User: Here is the target, a C-type lectin domain-containing protein from Characiphysae: PTFLKVSVKSKSPWLKQSLFCPPGWFRHGARCFLFVRTTMTWLSAESHCVNNQASLASVRNPDEHNFLQSLLTISGISSAWIGAYNFQNTWLWIDRAGFFYTNWQSLSSVSSYPCAFMRSTAGWANTNCASGCAFFCSMTPATC

And here is the starting design, a 64-residue minibinder: MPRSPSERDRRALEVLLRLAAIYLASGGNKEDKEILISGLEKFERNSSSSTAEEIEEAIRAVEQ

Computed backbone of the complex, before any changes:
């Protein structure tokens, strides 16, 4: 396979503990990200990520925001679902990361619009979960 | 360290019930409905009677 143990067998010290991301996934920091251009509802997108042993991506800091946004810009796609959803007036990451970093461009009524997406040129916004959107999955792969 | 299997299952069910509630509040398509029902039925088979009743109520609500 093309993803053979090259990074694991490398003798460079910084590669010794490298993450192993599956083919087609982007490594960024300690996480792997997948950008799926097929439009799906938020729920269908999450189901797709789960089928790949992942979740819709949490965005935990500005560095991750900028990285994911660059994927939108390079691909020419304007928006993508992220793993933020509102339950009982509380925003949560579906992968259960702490919801501390935010980068809202706009934030409309959460009762009508409980699902969040990232824009290619700005921050996050919320909308109806049944809308169709490209999306990001993320995972933290096993290291041993 | 990974969480125990029973805690992992409990957390997965909790999330699934939250997603069902969001579906009921905001709607979705037939595929979303089928995803939710399939997931809930899987947990129903392996749950205590009181938990199974809660799951069954969620399934019934989503099916409507």

Where do they meet?

Model: The binder's first helix lies across the target's Trp42, Leu43, Tyr85, Phe87 and Ile94, between Arg96 and Pro114. Its second helix meets the target's Thr41, Leu43, Ser44 and Ser47. All structures and outcomes here come from computational prediction of the interface, not from measurement.

User: What does Arg18Met do in the binder?

Model: Predicted binding is greatly reduced. Arg18, in the first helix, hydrogen-bonds to the target's Tyr85 and rests against Tyr85 and Phe87. Methionine lacks that polar tip, which may be why this candidate has no reliable placement.

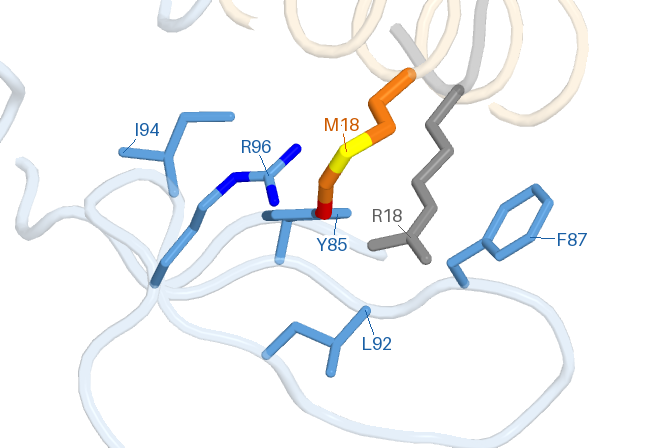
Arg18Met, with the old side chain gray, the new one orange, and target residues including Tyr85, Phe87 and Arg96 blue. In every panel, a dashed line is a polar contact in that particular model; some don't hold up in repeat predictions, and the text doesn't count them.

User: And Ser26Leu?

Model: This is expected to reduce affinity sharply. Ser26, in the first helix, sits against the target's Pro114. With leucine the docking is uncertain, possibly for lack of room.

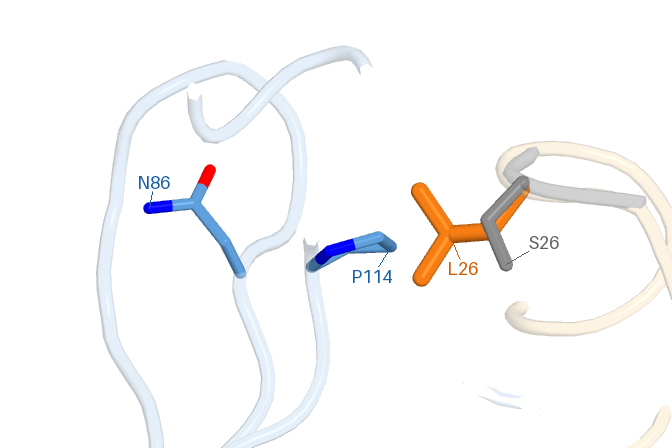
Ser26Leu with target Asn86 and Pro114, the old binder overlaid on the new pose.

User: What about Glu31Gly?

Model: Predicted binding is essentially unchanged, and the substitution is not kept. Glu31, in the second helix, only grazes the target's Ser44, and glycine makes no lasting contact, so this side chain seems to contribute little.

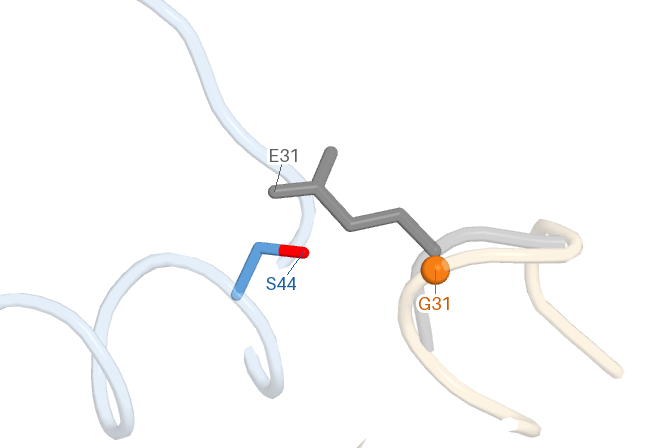
Glu31Gly with target Ser44.

User: How does Asn29Leu fare?

Model: It greatly reduces predicted binding. Asn29, in a binder loop, brushes the target's Thr41 and Ser44. Leucine may suit those hydroxyl groups poorly, but the resulting complex is too uncertain to tell.

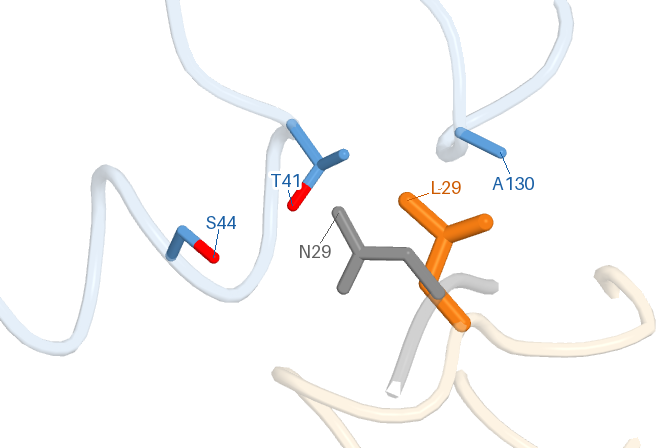
Asn29Leu with target Thr41, Ser44 and Ala130.

User: And Ser26Ala?

Model: Predicted binding is reduced. Serine touches the target's Pro114, whereas alanine leaves the binder's position in doubt. Since alanine is small, the hydroxyl may matter as well as size.

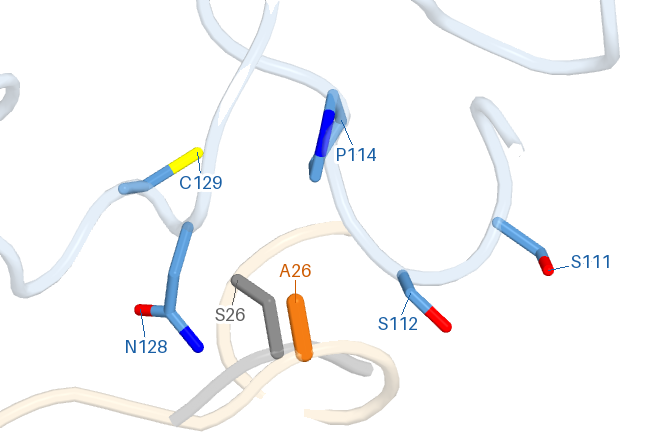
Ser26Ala with target Ser112, Pro114 and Cys129.

User: What happens with Arg18Phe?

Model: Expected affinity is reduced, and no dependable binding mode emerges. A ring might suit the target's Tyr85 and Phe87, but this one cannot replace arginine's hydrogen bond to Tyr85.

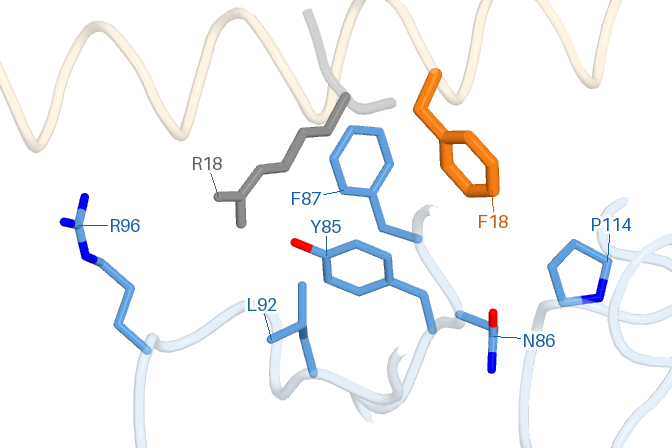
Arg18Phe with target Tyr85, Phe87 and Arg96.

User: Arg18Trp together with Ile35Asn?

Model: The pair strongly reduces predicted binding. It replaces the partner of the target's Tyr85 and a second-helix isoleucine lying against the target's Ser44 and Ser47. The new arrangement is unclear, and either substitution could be responsible.

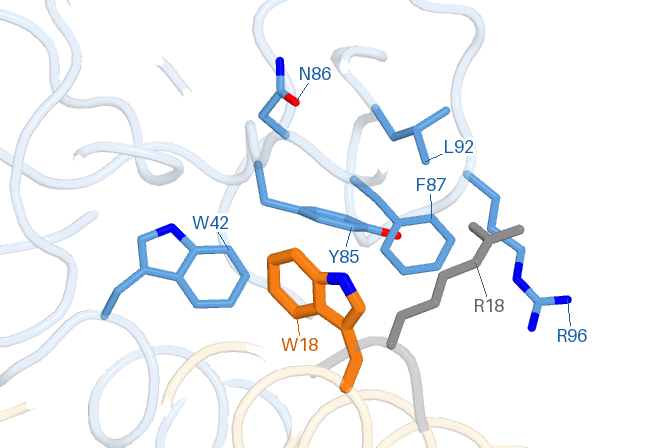
Arg18Trp with target Trp42, Tyr85, Phe87 and Arg96.

User: And Arg18Val?

Model: A large reduction in affinity is predicted, with no trustworthy fit. Short, nonpolar valine probably cannot match arginine's reach to the target's Tyr85 and Phe87, and its side chain forms no hydrogen bond.

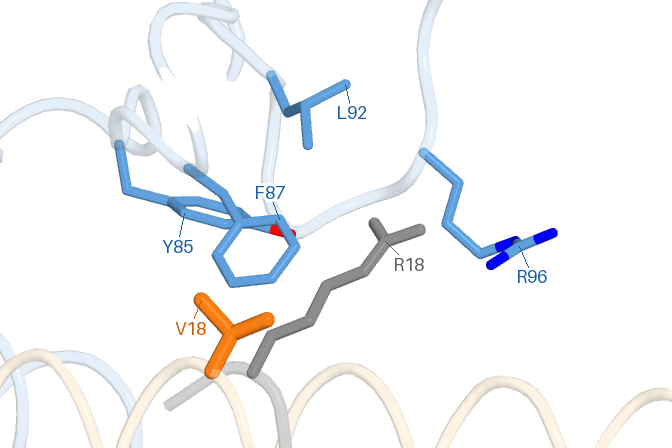
Arg18Val with target Tyr85, Phe87, Leu92 and Arg96.

User: What does Ala21Arg do?

Model: Predicted binding is greatly reduced. Ala21, in the first helix, just reaches the target's Phe87. Arginine leaves the docking unresolved, perhaps because a long, charged side chain does not fit there.

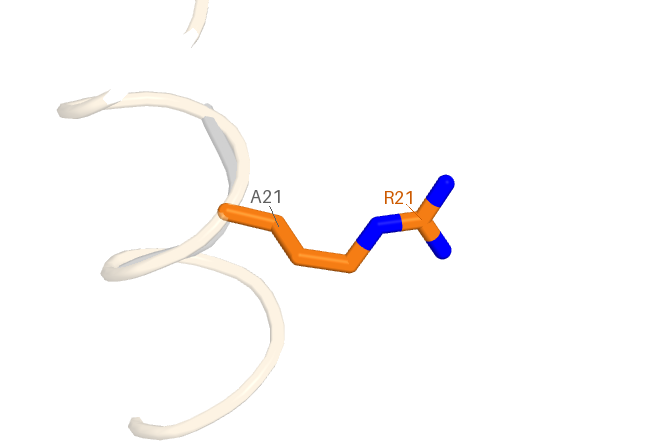
Ala21Arg, with the old binder overlaid on the new pose.

User: How about Leu19Tyr?

Model: It is expected to reduce affinity severely. Leu19, in the first helix, nestles against the target's Trp42, Leu43 and Ile94. Tyrosine's rigid ring may be too bulky, though its contacts cannot be established.

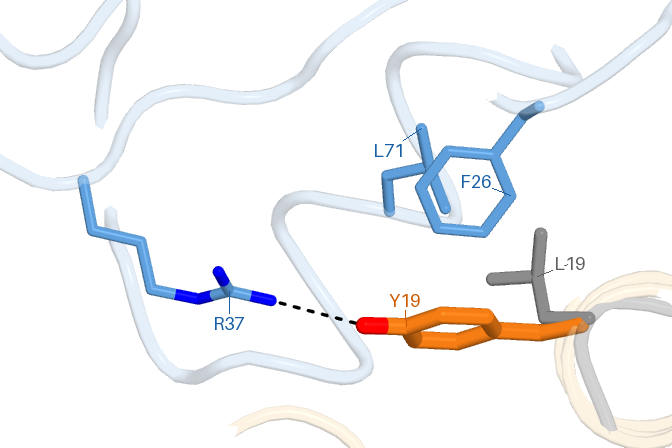
Leu19Tyr with target Phe26, Arg37 and Leu71, the old binder overlaid on the new pose.

User: And Asp32Phe?

Model: This candidate's predicted binding is much reduced. Asp32, in the second helix, hydrogen-bonds to the target's Thr41 and Ser44. Phenylalanine cannot, and losing that anchor plausibly explains the uncertain placement.

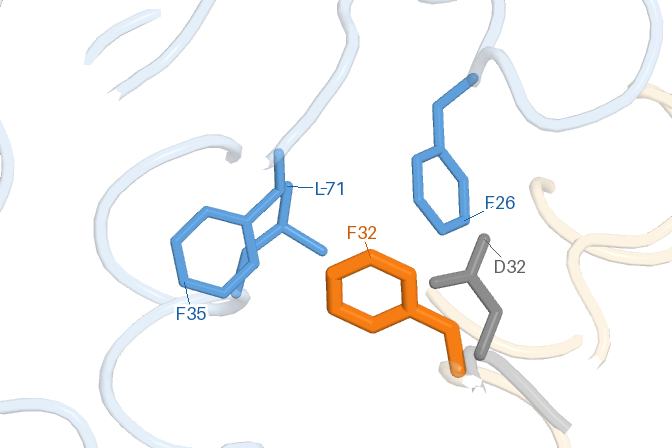
Asp32Phe with target Phe26, Phe35 and Leu71, the old binder overlaid on the new pose.

User: Arg18Met with Ala21Gly?

Model: Together they greatly reduce predicted binding. The original residues both meet the target's Phe87, alanine only lightly, and their replacements give no reliable complex. Arg18Met alone already has a large effect, so glycine's share is unknown.

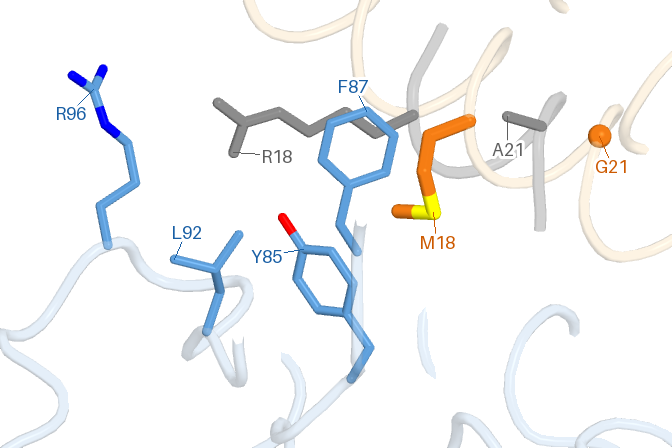
Arg18Met and Ala21Gly with target Tyr85, Phe87, Leu92 and Arg96.

User: Arg18Trp with Glu31Thr?

Model: Affinity is expected to be reduced. Arginine's bond to the target's Tyr85 and glutamate's faint touch on Ser44 give way to an ill-defined interface. Bulky tryptophan is the likelier cause, since position 31 tolerates glycine, but it is not isolated here.

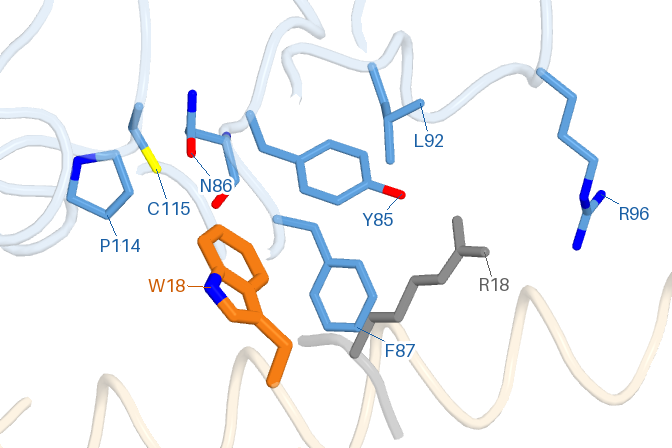
Arg18Trp with target Tyr85, Phe87, Arg96 and Pro114.

User: Gly28Met with Asp32Phe?

Model: Predicted binding is sharply reduced, with no clear docking. Gly28, in the binder's loop, skims the target's Ala130, but losing Asp32's bonds to the target's Thr41 and Ser44 could alone explain the result. The starting sequence remains the best design so far.

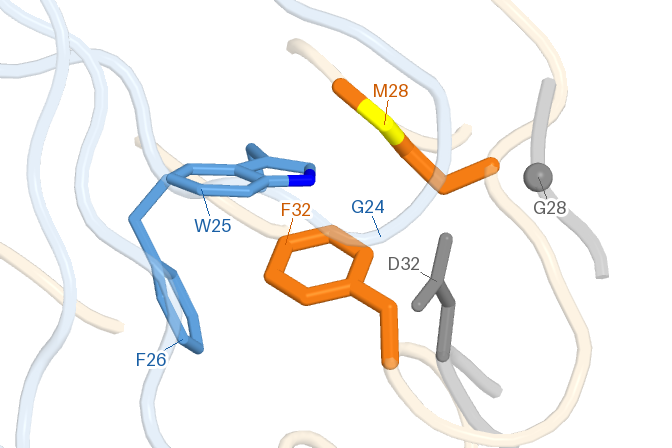
Gly28Met and Asp32Phe with target Gly24, Trp25 and Phe26, the old binder overlaid on the new pose.

User: Val15Thr with Arg18His?

Model: Predicted binding is greatly improved, making this the best design so far. In the first helix, Val15 leans on the target's Ile94, whereas Thr15 hydrogen-bonds to its Arg96. His18 keeps the hydrogen bond to the target's Tyr85 and the packing against Tyr85 and Phe87, without arginine's positive charge beside Arg96. Less repulsion and an added bond may both help, but neither substitution can be credited alone.

Elsewhere, binder Ile22 gains contact with the target's Trp42 and Cys129, and binder Ser26 bonds to the backbone of target Ser112. The binder loses Arg11's backbone hydrogen bond to Arg96, and its Ile35 and Leu36 no longer rest on the target's Ser47 and Leu43, respectively.

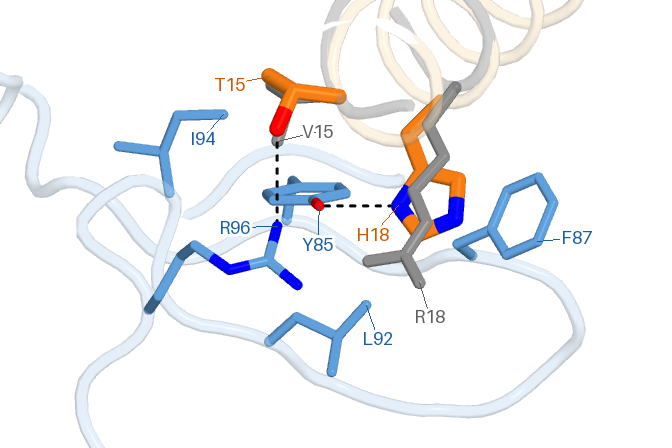
Val15Thr and Arg18His with target Tyr85, Phe87, Ile94 and Arg96.

User: With those carried forward, what does Glu54Lys do?

Model: It is expected to enhance affinity, and joins the best design so far. Neither residue at this third-helix position touches the target steadily, so the contacts do not explain the gain.

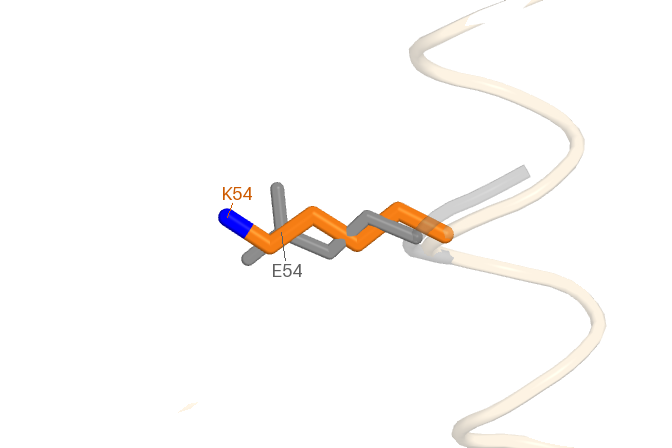
Glu54Lys in the binder.

User: And His18Leu?

Model: Predicted binding is greatly reduced, so histidine stays. Leucine gives no settled fit in place of histidine's contacts with the target's Tyr85 and Phe87, again suggesting that this position needs a hydrogen bond as well as packing.

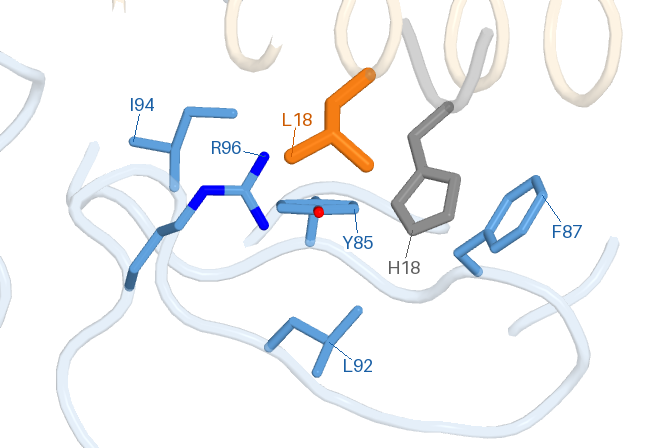
His18Leu with target Tyr85, Phe87 and Arg96.

User: What about Leu19Lys?

Model: Predicted binding is improved, and this candidate becomes the best design so far. Leucine contacts the target's Trp42 and Leu43; lysine keeps the Leu43 contact and lies against the target's Glu46, forming a salt bridge. Its flexible hydrocarbon stem probably stands in for leucine while its tip pairs with the acid. Binder Ile22 also gains contact with Leu43.

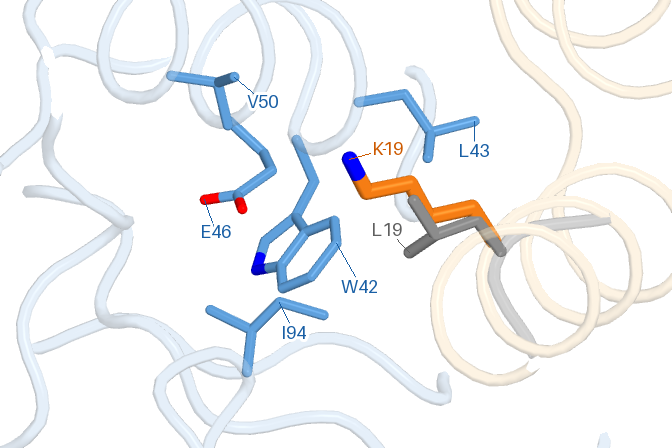
Leu19Lys with target Trp42, Leu43 and Glu46.

User: And Lys19Asn?

Model: This is expected to reduce affinity greatly, so lysine stays. Short, neutral asparagine cannot form the salt bridge to the target's Glu46 and probably covers Leu43 poorly, though its placement is uncertain.

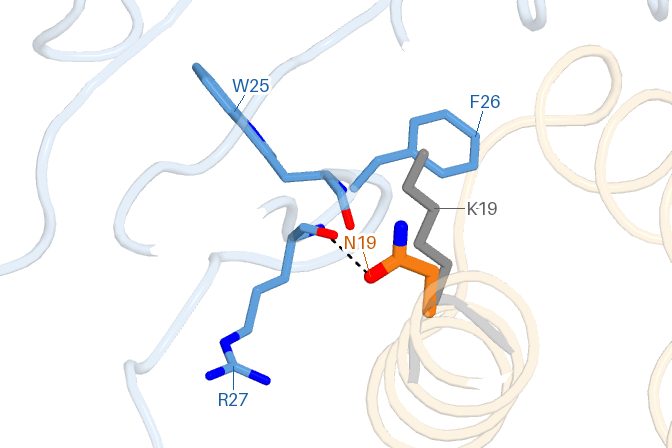
Lys19Asn with target Trp25, Phe26 and Arg27, the old binder overlaid on the new pose.

User: Which design is best overall?

Model: The one carrying Val15Thr, Arg18His, Leu19Lys and Glu54Lys. Its predicted binding is greatly improved over the start, and its interface is modelled with confidence. Its sequence is: MPRSPSERDRRALETLLHKAAIYLASGGNKEDKEILISGLEKFERNSSSSTAEKIEEAIRAVEQ

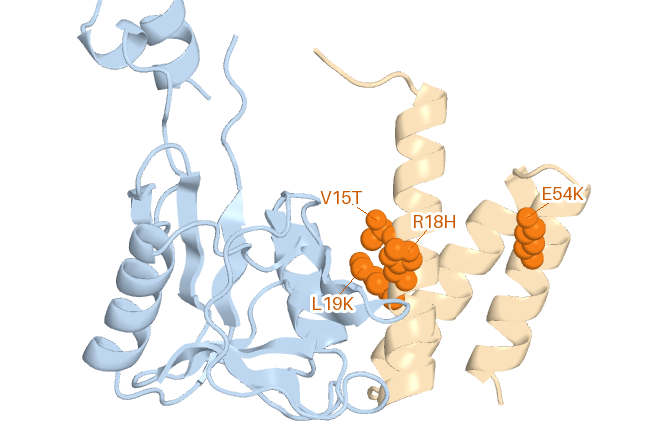
The whole final complex, with the target pale blue, the binder pale orange and the substituted side chains as orange spheres.

User: What does this target want from a binder?

Model: The predictions favor side chains that combine packing with a well-placed polar group. On the binder's first helix, that means histidine at 18 for the target's Tyr85 and Phe87, and lysine at 19 for its Leu43 and Glu46. The target's Arg96 takes a salt bridge from binder Glu14 and a hydrogen bond from Thr15. Binder Ile22 supplies a hydrophobic center against the target's Trp42, Leu43, Tyr85 and Cys129.

Small polar residues are favored further along: binder Ser26 bonds to the target's backbone at Ser112 and Cys129, Asn29 to its Ser44, and Asp32 to its Thr41 and Ser44. Lysine is preferred at binder position 54, for no evident contact reason.

In the binder, the predictions argue against nonpolar replacements at 18, 26, 29 and 32, tyrosine or asparagine at 19, and arginine in place of the small Ala21. Even beside the target's aromatic rings, they favor keeping a hydrogen bond over adding hydrophobic surface.